# Shaping a minibinder against a Halomarina HTH domain-containing protein

The target is an HTH domain-containing protein from an unclassified Halomarina, and the sequence shown may be a single domain of it. Every structure and binding effect described here is predicted, not measured.

Target sequence: MTDSAHSETVELYVRSLTASERQVRLDETLDRLARLEAAGELDDVTVHVWGEGVCLSGPAAETPVGRDIRGTVDEFREWAASSDVDLVGFERREARSMLTDECHENLRLPALALAHRTDGDLAFVAPCADGDGCRSVGDHLDSLEGAGEDPEHSSTTAKVSIRAD

Starting design: SKEYIFALLDQIIEAVSFVADKLGKKKPGKLSKEYLEELFEESGGDLKELKEVVKEYFEEVVKEMKKSGKKFDLSEFEKNLKEFEN

The two are predicted to dock like this:
């Protein structure tokens, strides 16, 4: 039996908010992820900062950072399509550049997004929704924290990974 | 172009300022949009000083982040700095 996963990693993506508004929820999420990592449930946790949104066109879309962010969003969208879910909080809009006053297409991001990878493959993205359910970053962490509670035969939860393969 | 250059800078400053705020550090006034625009125009588009101001801020915040044990990954923004240098 050599089929057990050897790597479980999480990437947390944080939308930049105004400096005057503290994000208690972010600190709590970081603490939860740190505890999961310390418990051995996650092998690595990284935190990435996105701006207020991601540019789909215009000068900011073509910077190295802009290209990397668009590639990541494309990966999330491919996962969602293959998993028959919708990403939540990714909202298309027109935005004006503060430096140039030009309008361009932008994708607003949820305040927190999480990518969970198993052996390097994207296994889950939050927040997302299917038919009757929405699964937030917090909901996904609840599932991860509960995974070690029962022996085998877990009988509940959306902890059943949504497989993209 | 000026638009592209300021897109490079804005992406760095926004992310680094967010991390700096989590570290209890205040963004210097010389990193305001107004100051950087004035510097760009008065220098006739000379990028050397703009790059140095933003690079120093970036490196300071990364250093303080590592001292504090915060695990933000800012390595993507190094790519914008390198683009700026070329």
């Amino acid at each position: 039996m050599t089929d057990s996963a050897h790597s479980e990693t999480v990437e947390l993506y944080v939308r930049s908010l105004t400096a005057s508004e503290r994000q208690v929820r972010l600190d709590e999420t970081l603490d939860r992820l740190a505890r999961l990592e310390a418990a051995g449930e996650l092998d690595d946790v990284t935190v990435h900062v996105w701006g207020e949104g991601v540019c789909l066109s215009g000068p900011a879309a073509e910077t190295p950072v802009g290209r990397d962010i668009r590639g990541t969003v494309d990966e999330f969208r491919e996962w969602a399509a293959s998993s028959d879910v919708d990403l939540v909080g990714f909202e298309r809009r027109e935005a004006r550049s503060m430096l140039t006053d030009e309008c361009h297409e932008n994708l607003r991001l949820p305040a927190l997004a999480l990518a969970h990878r198993t052996d390097g493959d994207l296994a889950f993205v939050a927040p997302c929704a299917d038919g009757d359910g929405c699964r937030s970053v917090g909901d996904h962490l609840d599932s991860l924290e509960g995974a070690g509670e029962d022996p085998e035969h877990s009988s509940t939860t959306a902890k059943v990974s949504i497989r993209a393969d | 172009s000026k638009e592209y250059i300021f897109a490079l800078l804005d992406q760095i400053i926004e992310a680094v300022s967010f991390v700096a705020d989590k570290l209890g550090k205040k963004k210097p006034g010389k990193l305001s949009k107004e100051y950087l625009e004035e510097l760009f125009e008065e220098s006739g588009g000379d990028l050397k000083e703009l790059k140095e101001v933003v690079k120093e801020y970036f490196e300071e915040v990364v250093k303080e982040m590592k001292k504090s044990g915060k695990k933000f990954d800012l390595s993507e923004f190094e790519k914008n700095l390198k683009e700026f240098e070329n």

The 86-residue binder lays its helix 1 across the target. Its Gln11 hydrogen-bonds to target Thr63 and the backbone of Ala60, its Phe18 rests on target Val14, Ser16, Leu26 and Val49, and its Lys22 forms a salt bridge with target Asp27. A binder loop follows the target strand around Val47, and helix 4 covers target Pro64 and Val65.

Each mutant is built on the running best, initially this design, and compared with it. Swaps always refer to binder positions.

## 1. Positions 6 and 71

Swapping phenylalanine 6 to tryptophan and lysine 71 to methionine gives a much poorer predicted binder. In helix 1, the larger ring keeps target Leu99 and reaches Met98. In the loop, Met71 packs on target Val47 and makes a backbone hydrogen bond with it, where lysine only brushed Glu37 and Val47. Elsewhere, binder Gln11 loses its bond to target Ala60, and binder Phe72 leaves target Val49. These losses may outweigh the local gains.

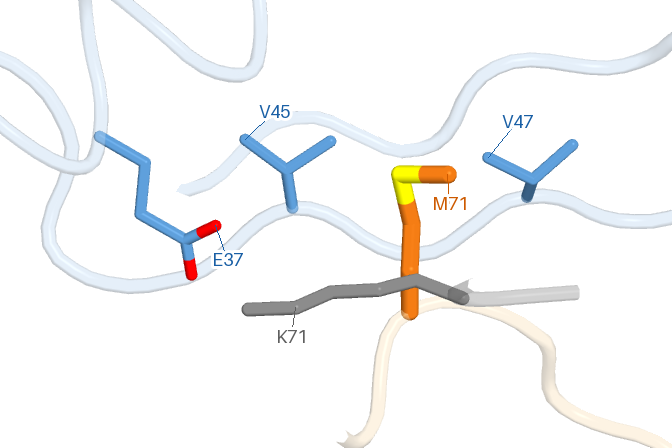
Lysine 71 to methionine near target Glu37, Val45 and Val47, with the old side chain gray, the new one orange and target residues blue. These views use one predicted model apiece and draw its polar contacts as dashes; a bond that most other predictions lack is treated as absent in the text.

## 2. Positions 11 and 21

With glutamine 11 to asparagine and aspartate 21 to glutamine, both in helix 1, the modelled interface deteriorates sharply. Asn11 still bonds to target Thr63 and touches Val65, but loses the Ala60 backbone bond and the packing on Thr63. Gln21 grazes target Leu17 and Gln23, where aspartate had no steady partner. Asparagine is one carbon shorter than glutamine, so insufficient reach is a plausible cause.

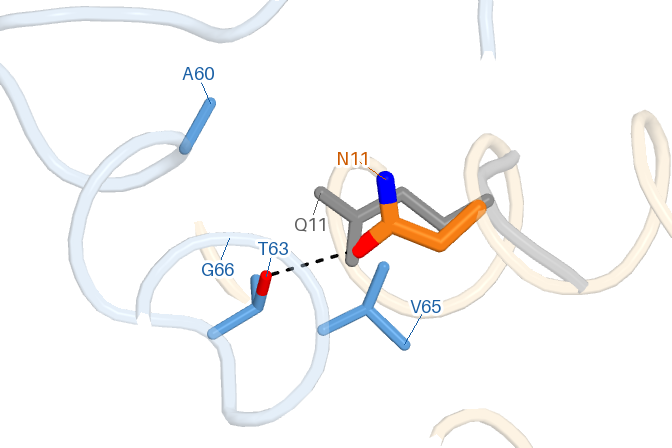
Glutamine 11 to asparagine beside target Ala60, Thr63 and Val65.

## 3. Positions 4 and 76

This mutant combines tyrosine 4 to leucine with glutamate 76 to tryptophan, and is a far poorer predicted binder. Tyr4, in helix 1, lay against target Thr63, while Glu76, in helix 4, hydrogen-bonded to target His48. The mutant cannot be placed reliably on the target, so there are no new contacts to interpret.

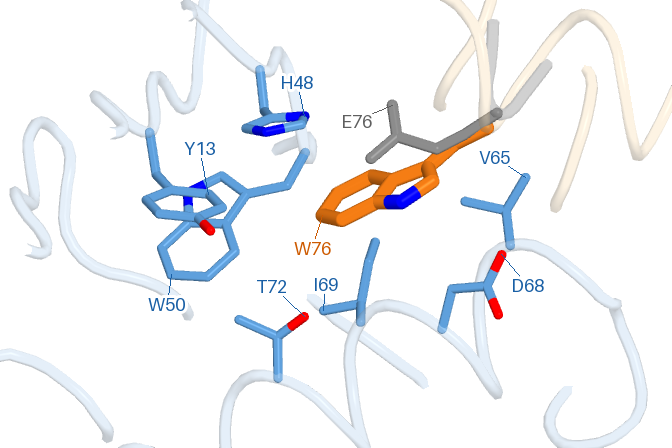
Glutamate 76 to tryptophan near target His48, Trp50 and Asp68.

## 4. Positions 4 and 22

Pairing tyrosine 4 to leucine with lysine 22 to phenylalanine leaves predicted binding about the same. Leu4 only skims target Pro59 and Thr63. At the end of helix 1, Phe22 trades the salt bridge with target Asp27 for packing on Gln23, Leu26, Asp27 and Leu30, which may compensate. Since Leu4 is tolerated here, Trp76 becomes the likelier problem in mutant 3. The starting design remains the running best.

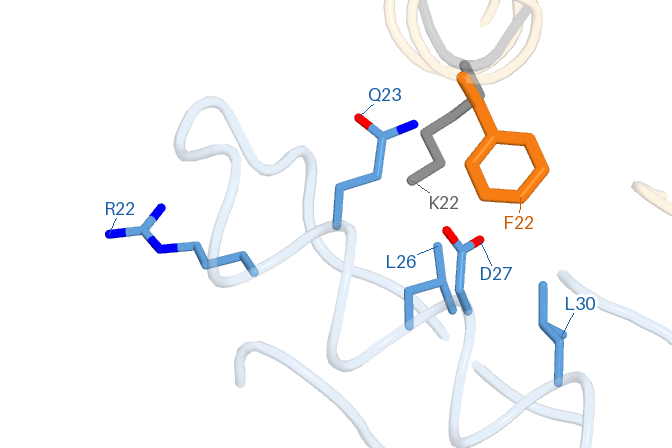
Lysine 22 to phenylalanine against target Gln23, Leu26, Asp27 and Leu30.

## 5. Positions 11 and 15

The swaps are glutamine 11 to serine and alanine 15 to leucine, and the modelled interface deteriorates badly. No dependable pose emerges. Serine is probably too short to span target Ala60 and Thr63 as glutamine did, and leucine may crowd target Val49, which Ala15 already touched from helix 1. Either could be responsible.

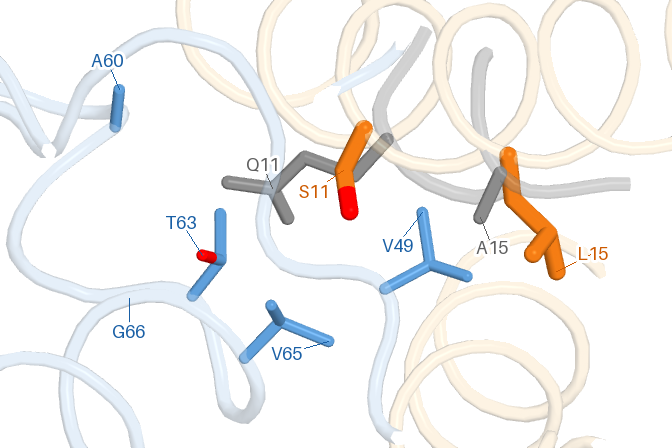
Glutamine 11 to serine and alanine 15 to leucine, with target Val49, Ala60, Thr63 and Val65.

## 6. Positions 11 and 14

Glutamine 11 to arginine, together with glutamate 14 to tyrosine, makes a much poorer predicted binder. Its position on the target is uncertain. Glu14, in helix 1, had only glancing contact with target Ser16, Gly51 and Glu52. Arginine has ample length, but its bulky, charged tip may not reproduce glutamine's fit at target Ala60 and Thr63.

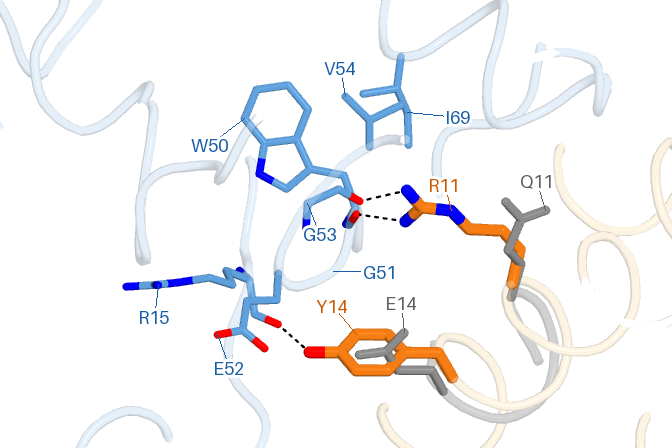
Glutamate 14 to tyrosine and glutamine 11 to arginine, with target Arg15, Trp50, Gly51 and Glu52.

## 7. Positions 3 and 8

When helix 1 takes glutamate 3 to glutamine and leucine 8 to arginine, the modelled interface deteriorates severely. Glu3 touched target Pro59 and sat near the like-charged Glu102, while Leu8 packed on target Thr63. Neutralizing Glu3 should ease repulsion, so a charge in place of the nonpolar Leu8 is the more suspect change. Without a trustworthy pose, this remains an inference.

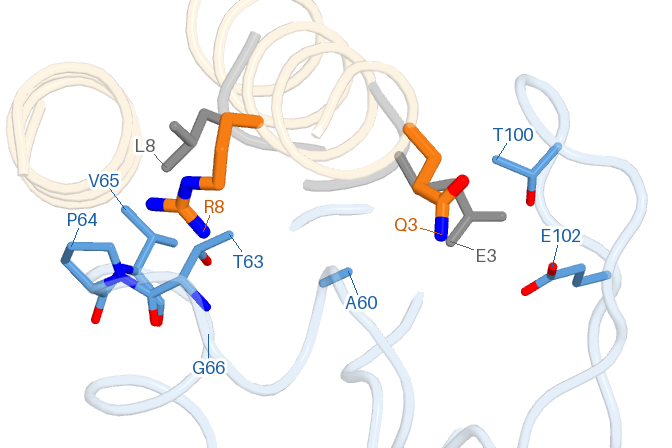
Glutamate 3 to glutamine and leucine 8 to arginine, laid onto the earlier pose near target Thr63, Val65 and Glu102.

## 8. Positions 21 and 79

A far poorer predicted binder results from aspartate 21 to tryptophan plus lysine 79 to valine. Asp21 had no lasting target contact, whereas Lys79, in helix 4, lay on target Pro64 and paired with Asp68. Valine lacks lysine's reach and charge, and tryptophan adds considerable bulk, but the pose is too uncertain to show what matters.

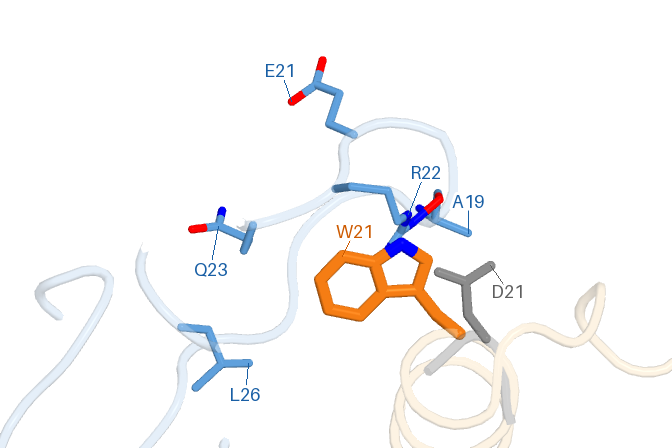
Aspartate 21 to tryptophan, laid onto the earlier pose near target Arg22, Gln23 and Leu26.

## 9. Positions 22 and 72

After lysine 22 to tyrosine and phenylalanine 72 to threonine, the modelled interface is about as good as before. Tyr22 gives up the bridge to target Asp27 and rests on Leu30. In the loop, the smaller Thr72 keeps target Val47 but loses Val49. Binder Phe18 and Asp21 pick up target Leu17, while binder Ala15 leaves target Val49. The gains and losses appear to balance, and the swaps are not carried forward.

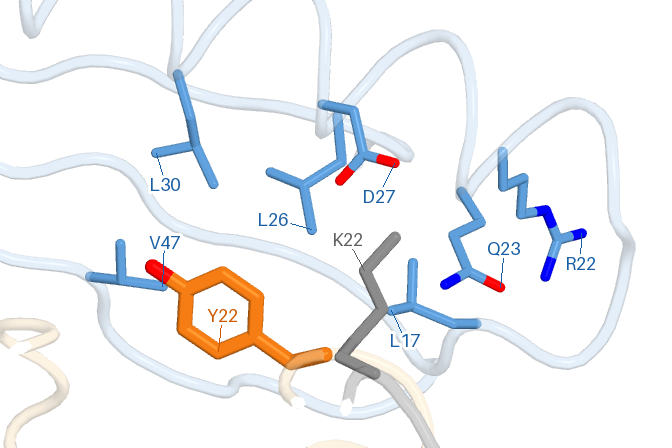
Lysine 22 to tyrosine beside target Leu26, Asp27 and Leu30.

## 10. Positions 11 and 79

Here glutamine 11 to leucine accompanies lysine 79 to tyrosine, and the mutant is a much poorer predicted binder. It settles into no convincing pose. Leucine cannot make glutamine's hydrogen bonds to target Ala60 and Thr63, and tyrosine cannot form a salt bridge with target Asp68. Repeated setbacks at position 11 suggest that glutamine's shape and polarity both matter, although each came with a second swap.

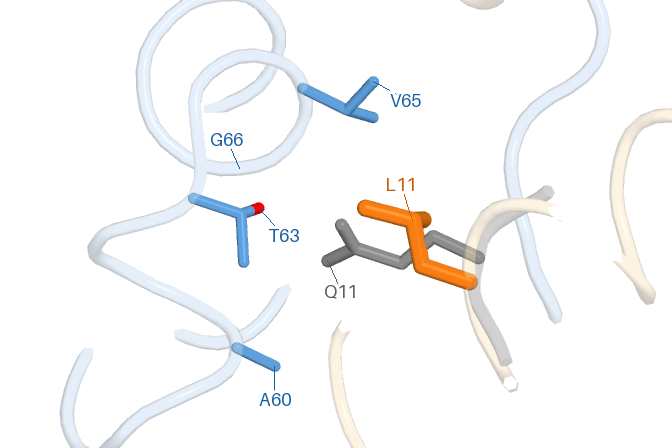
Glutamine 11 to leucine, laid onto the earlier pose beside target Ala60, Thr63 and Val65.

## 11. Positions 3 and 77

With glutamate 3 to alanine and phenylalanine 77 to tyrosine, the modelled interface improves. Ala3 still touches target Pro59 but no longer puts a negative charge near Glu102. In helix 4, Tyr77 keeps the ring on target Val65 and adds a hydrogen bond to the backbone of Val49, which its new hydroxyl makes possible. Both changes are chemically plausible gains, and they cannot be credited separately. This mutant becomes the running best.

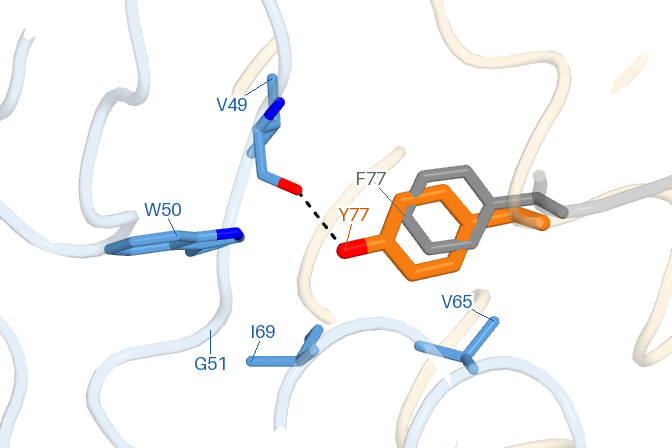
Phenylalanine 77 to tyrosine near target Val49 and Val65.

## 12. Positions 15 and 76

Adding alanine 15 to phenylalanine and glutamate 76 to tyrosine produces a far poorer predicted binder. Phe15 touches target Val49, as alanine did. Tyr76 exchanges the hydrogen bond to target His48 for packing on Asp68 and Ile69, and binder Glu14 loses a bond to target Ser16. The large rings may disturb how the helices sit, though the contacts do not settle this.

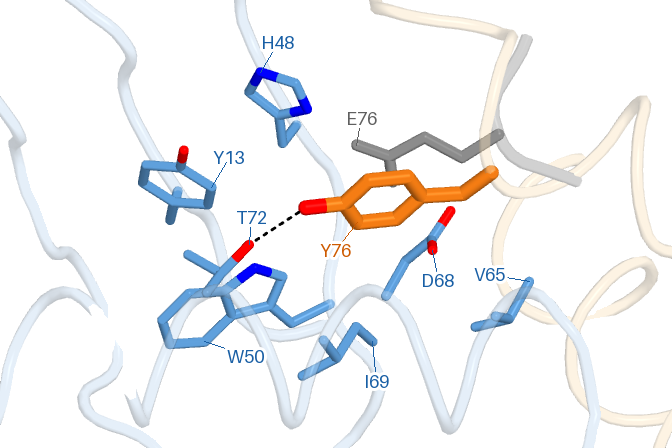
Glutamate 76 to tyrosine among target His48, Asp68 and Ile69.

## 13. Positions 70 and 76

The mutant carrying lysine 70 to isoleucine and glutamate 76 to proline is a better predicted binder. In the loop, Ile70 lightly touches target Leu30 and Val47, where lysine had no steady contact. Pro76 gives up the bond to target His48 and packs on Val65 and Asp68. Binder Lys22 gains packing on target Leu26, while binder Lys79 loses its bridge to target Asp68, so neither lost polar link looks essential. Proline's compact, rigid ring may suit this early part of helix 4, but isoleucine could also contribute. Both swaps join the running best.

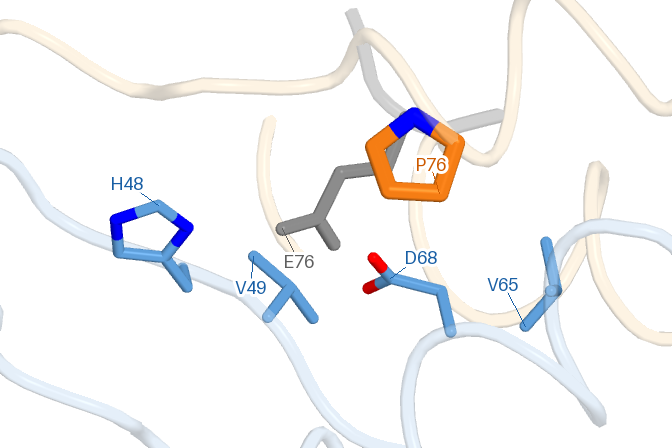
Glutamate 76 to proline beside target His48, Val65 and Asp68.

## 14. Positions 7 and 76

Alanine 7 to aspartate with proline 76 to valine makes the modelled interface deteriorate greatly. No reliable pose remains. Ala7, in helix 1, sat against target Ala60, a nonpolar spot where a carboxylate may be costly. Valine is compact like proline, but does not constrain the backbone in the same way and may fit target Val65 and Asp68 differently.

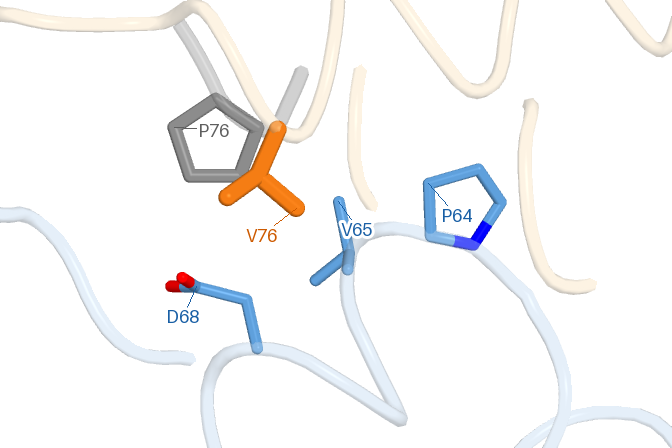
Proline 76 to valine, laid onto the earlier pose near target Pro64, Val65 and Asp68.

## 15. Positions 21 and 25

Predicted binding is essentially unchanged by aspartate 21 to lysine and lysine 25 to methionine. Asp21 merely grazed target Gln23, and Lys21 finds no steady partner. Loop position 25 makes no lasting target contact with either side chain, so these positions seem peripheral. The running best stands.

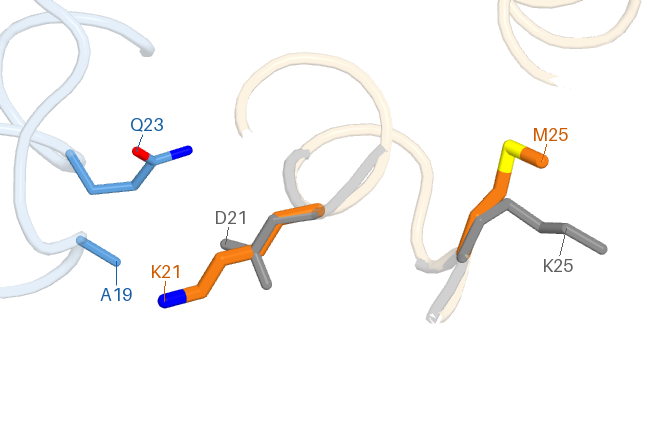
Aspartate 21 to lysine and lysine 25 to methionine, with target Ala19 and Gln23.

## The resulting design

Mutant 13 is the best overall. It carries Ala3, Ile70, Pro76 and Tyr77, has a confidently modelled interface, and is a better predicted binder than the start.

Final design: SKAYIFALLDQIIEAVSFVADKLGKKKPGKLSKEYLEELFEESGGDLKELKEVVKEYFEEVVKEMKKSGIKFDLSPYEKNLKEFEN

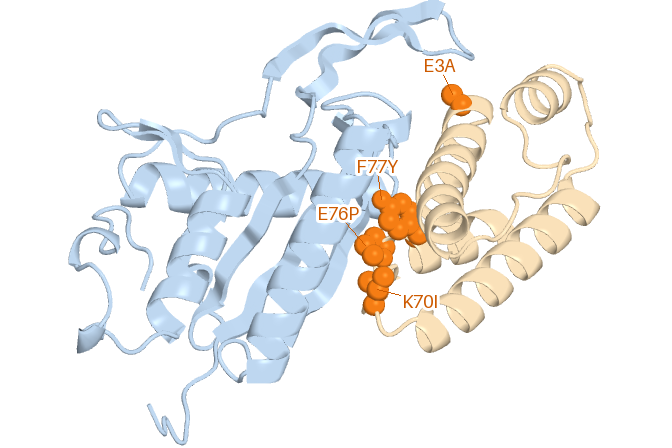
The final complex, with the target pale blue, the binder pale orange and the side chains that differ from the start as orange spheres.

## What this target wants

Because the swaps came in pairs, preferences at single positions are inferences. In binder helix 1, the predictions favor Gln11 bonding to target Ala60 and Thr63, small residues at 7 and 15, nonpolar Leu8, and alanine at 3, near target Glu102. Binder Phe18, never varied, covers the patch formed by target Val14, Leu26 and Val49. Position 22 appears to accept lysine or an aromatic ring.

The binder loop holds target Val47 through backbone hydrogen bonds from Lys71 and Asp73, with Ile70 and Phe72 alongside. In the final model, binder Lys71 also forms salt bridges with target Glu37 and Asp44. In helix 4, the predictions favor Pro76 and Tyr77 against target Val65, with the tyrosine bonding to the backbone of target Val49.

They argue against replacing binder Gln11, placing charge at 7 or 8, enlarging Ala15, or putting a large aromatic ring at 76. Overall, they favor a close fit that preserves the hydrogen bonds to the target's backbone over added bulk.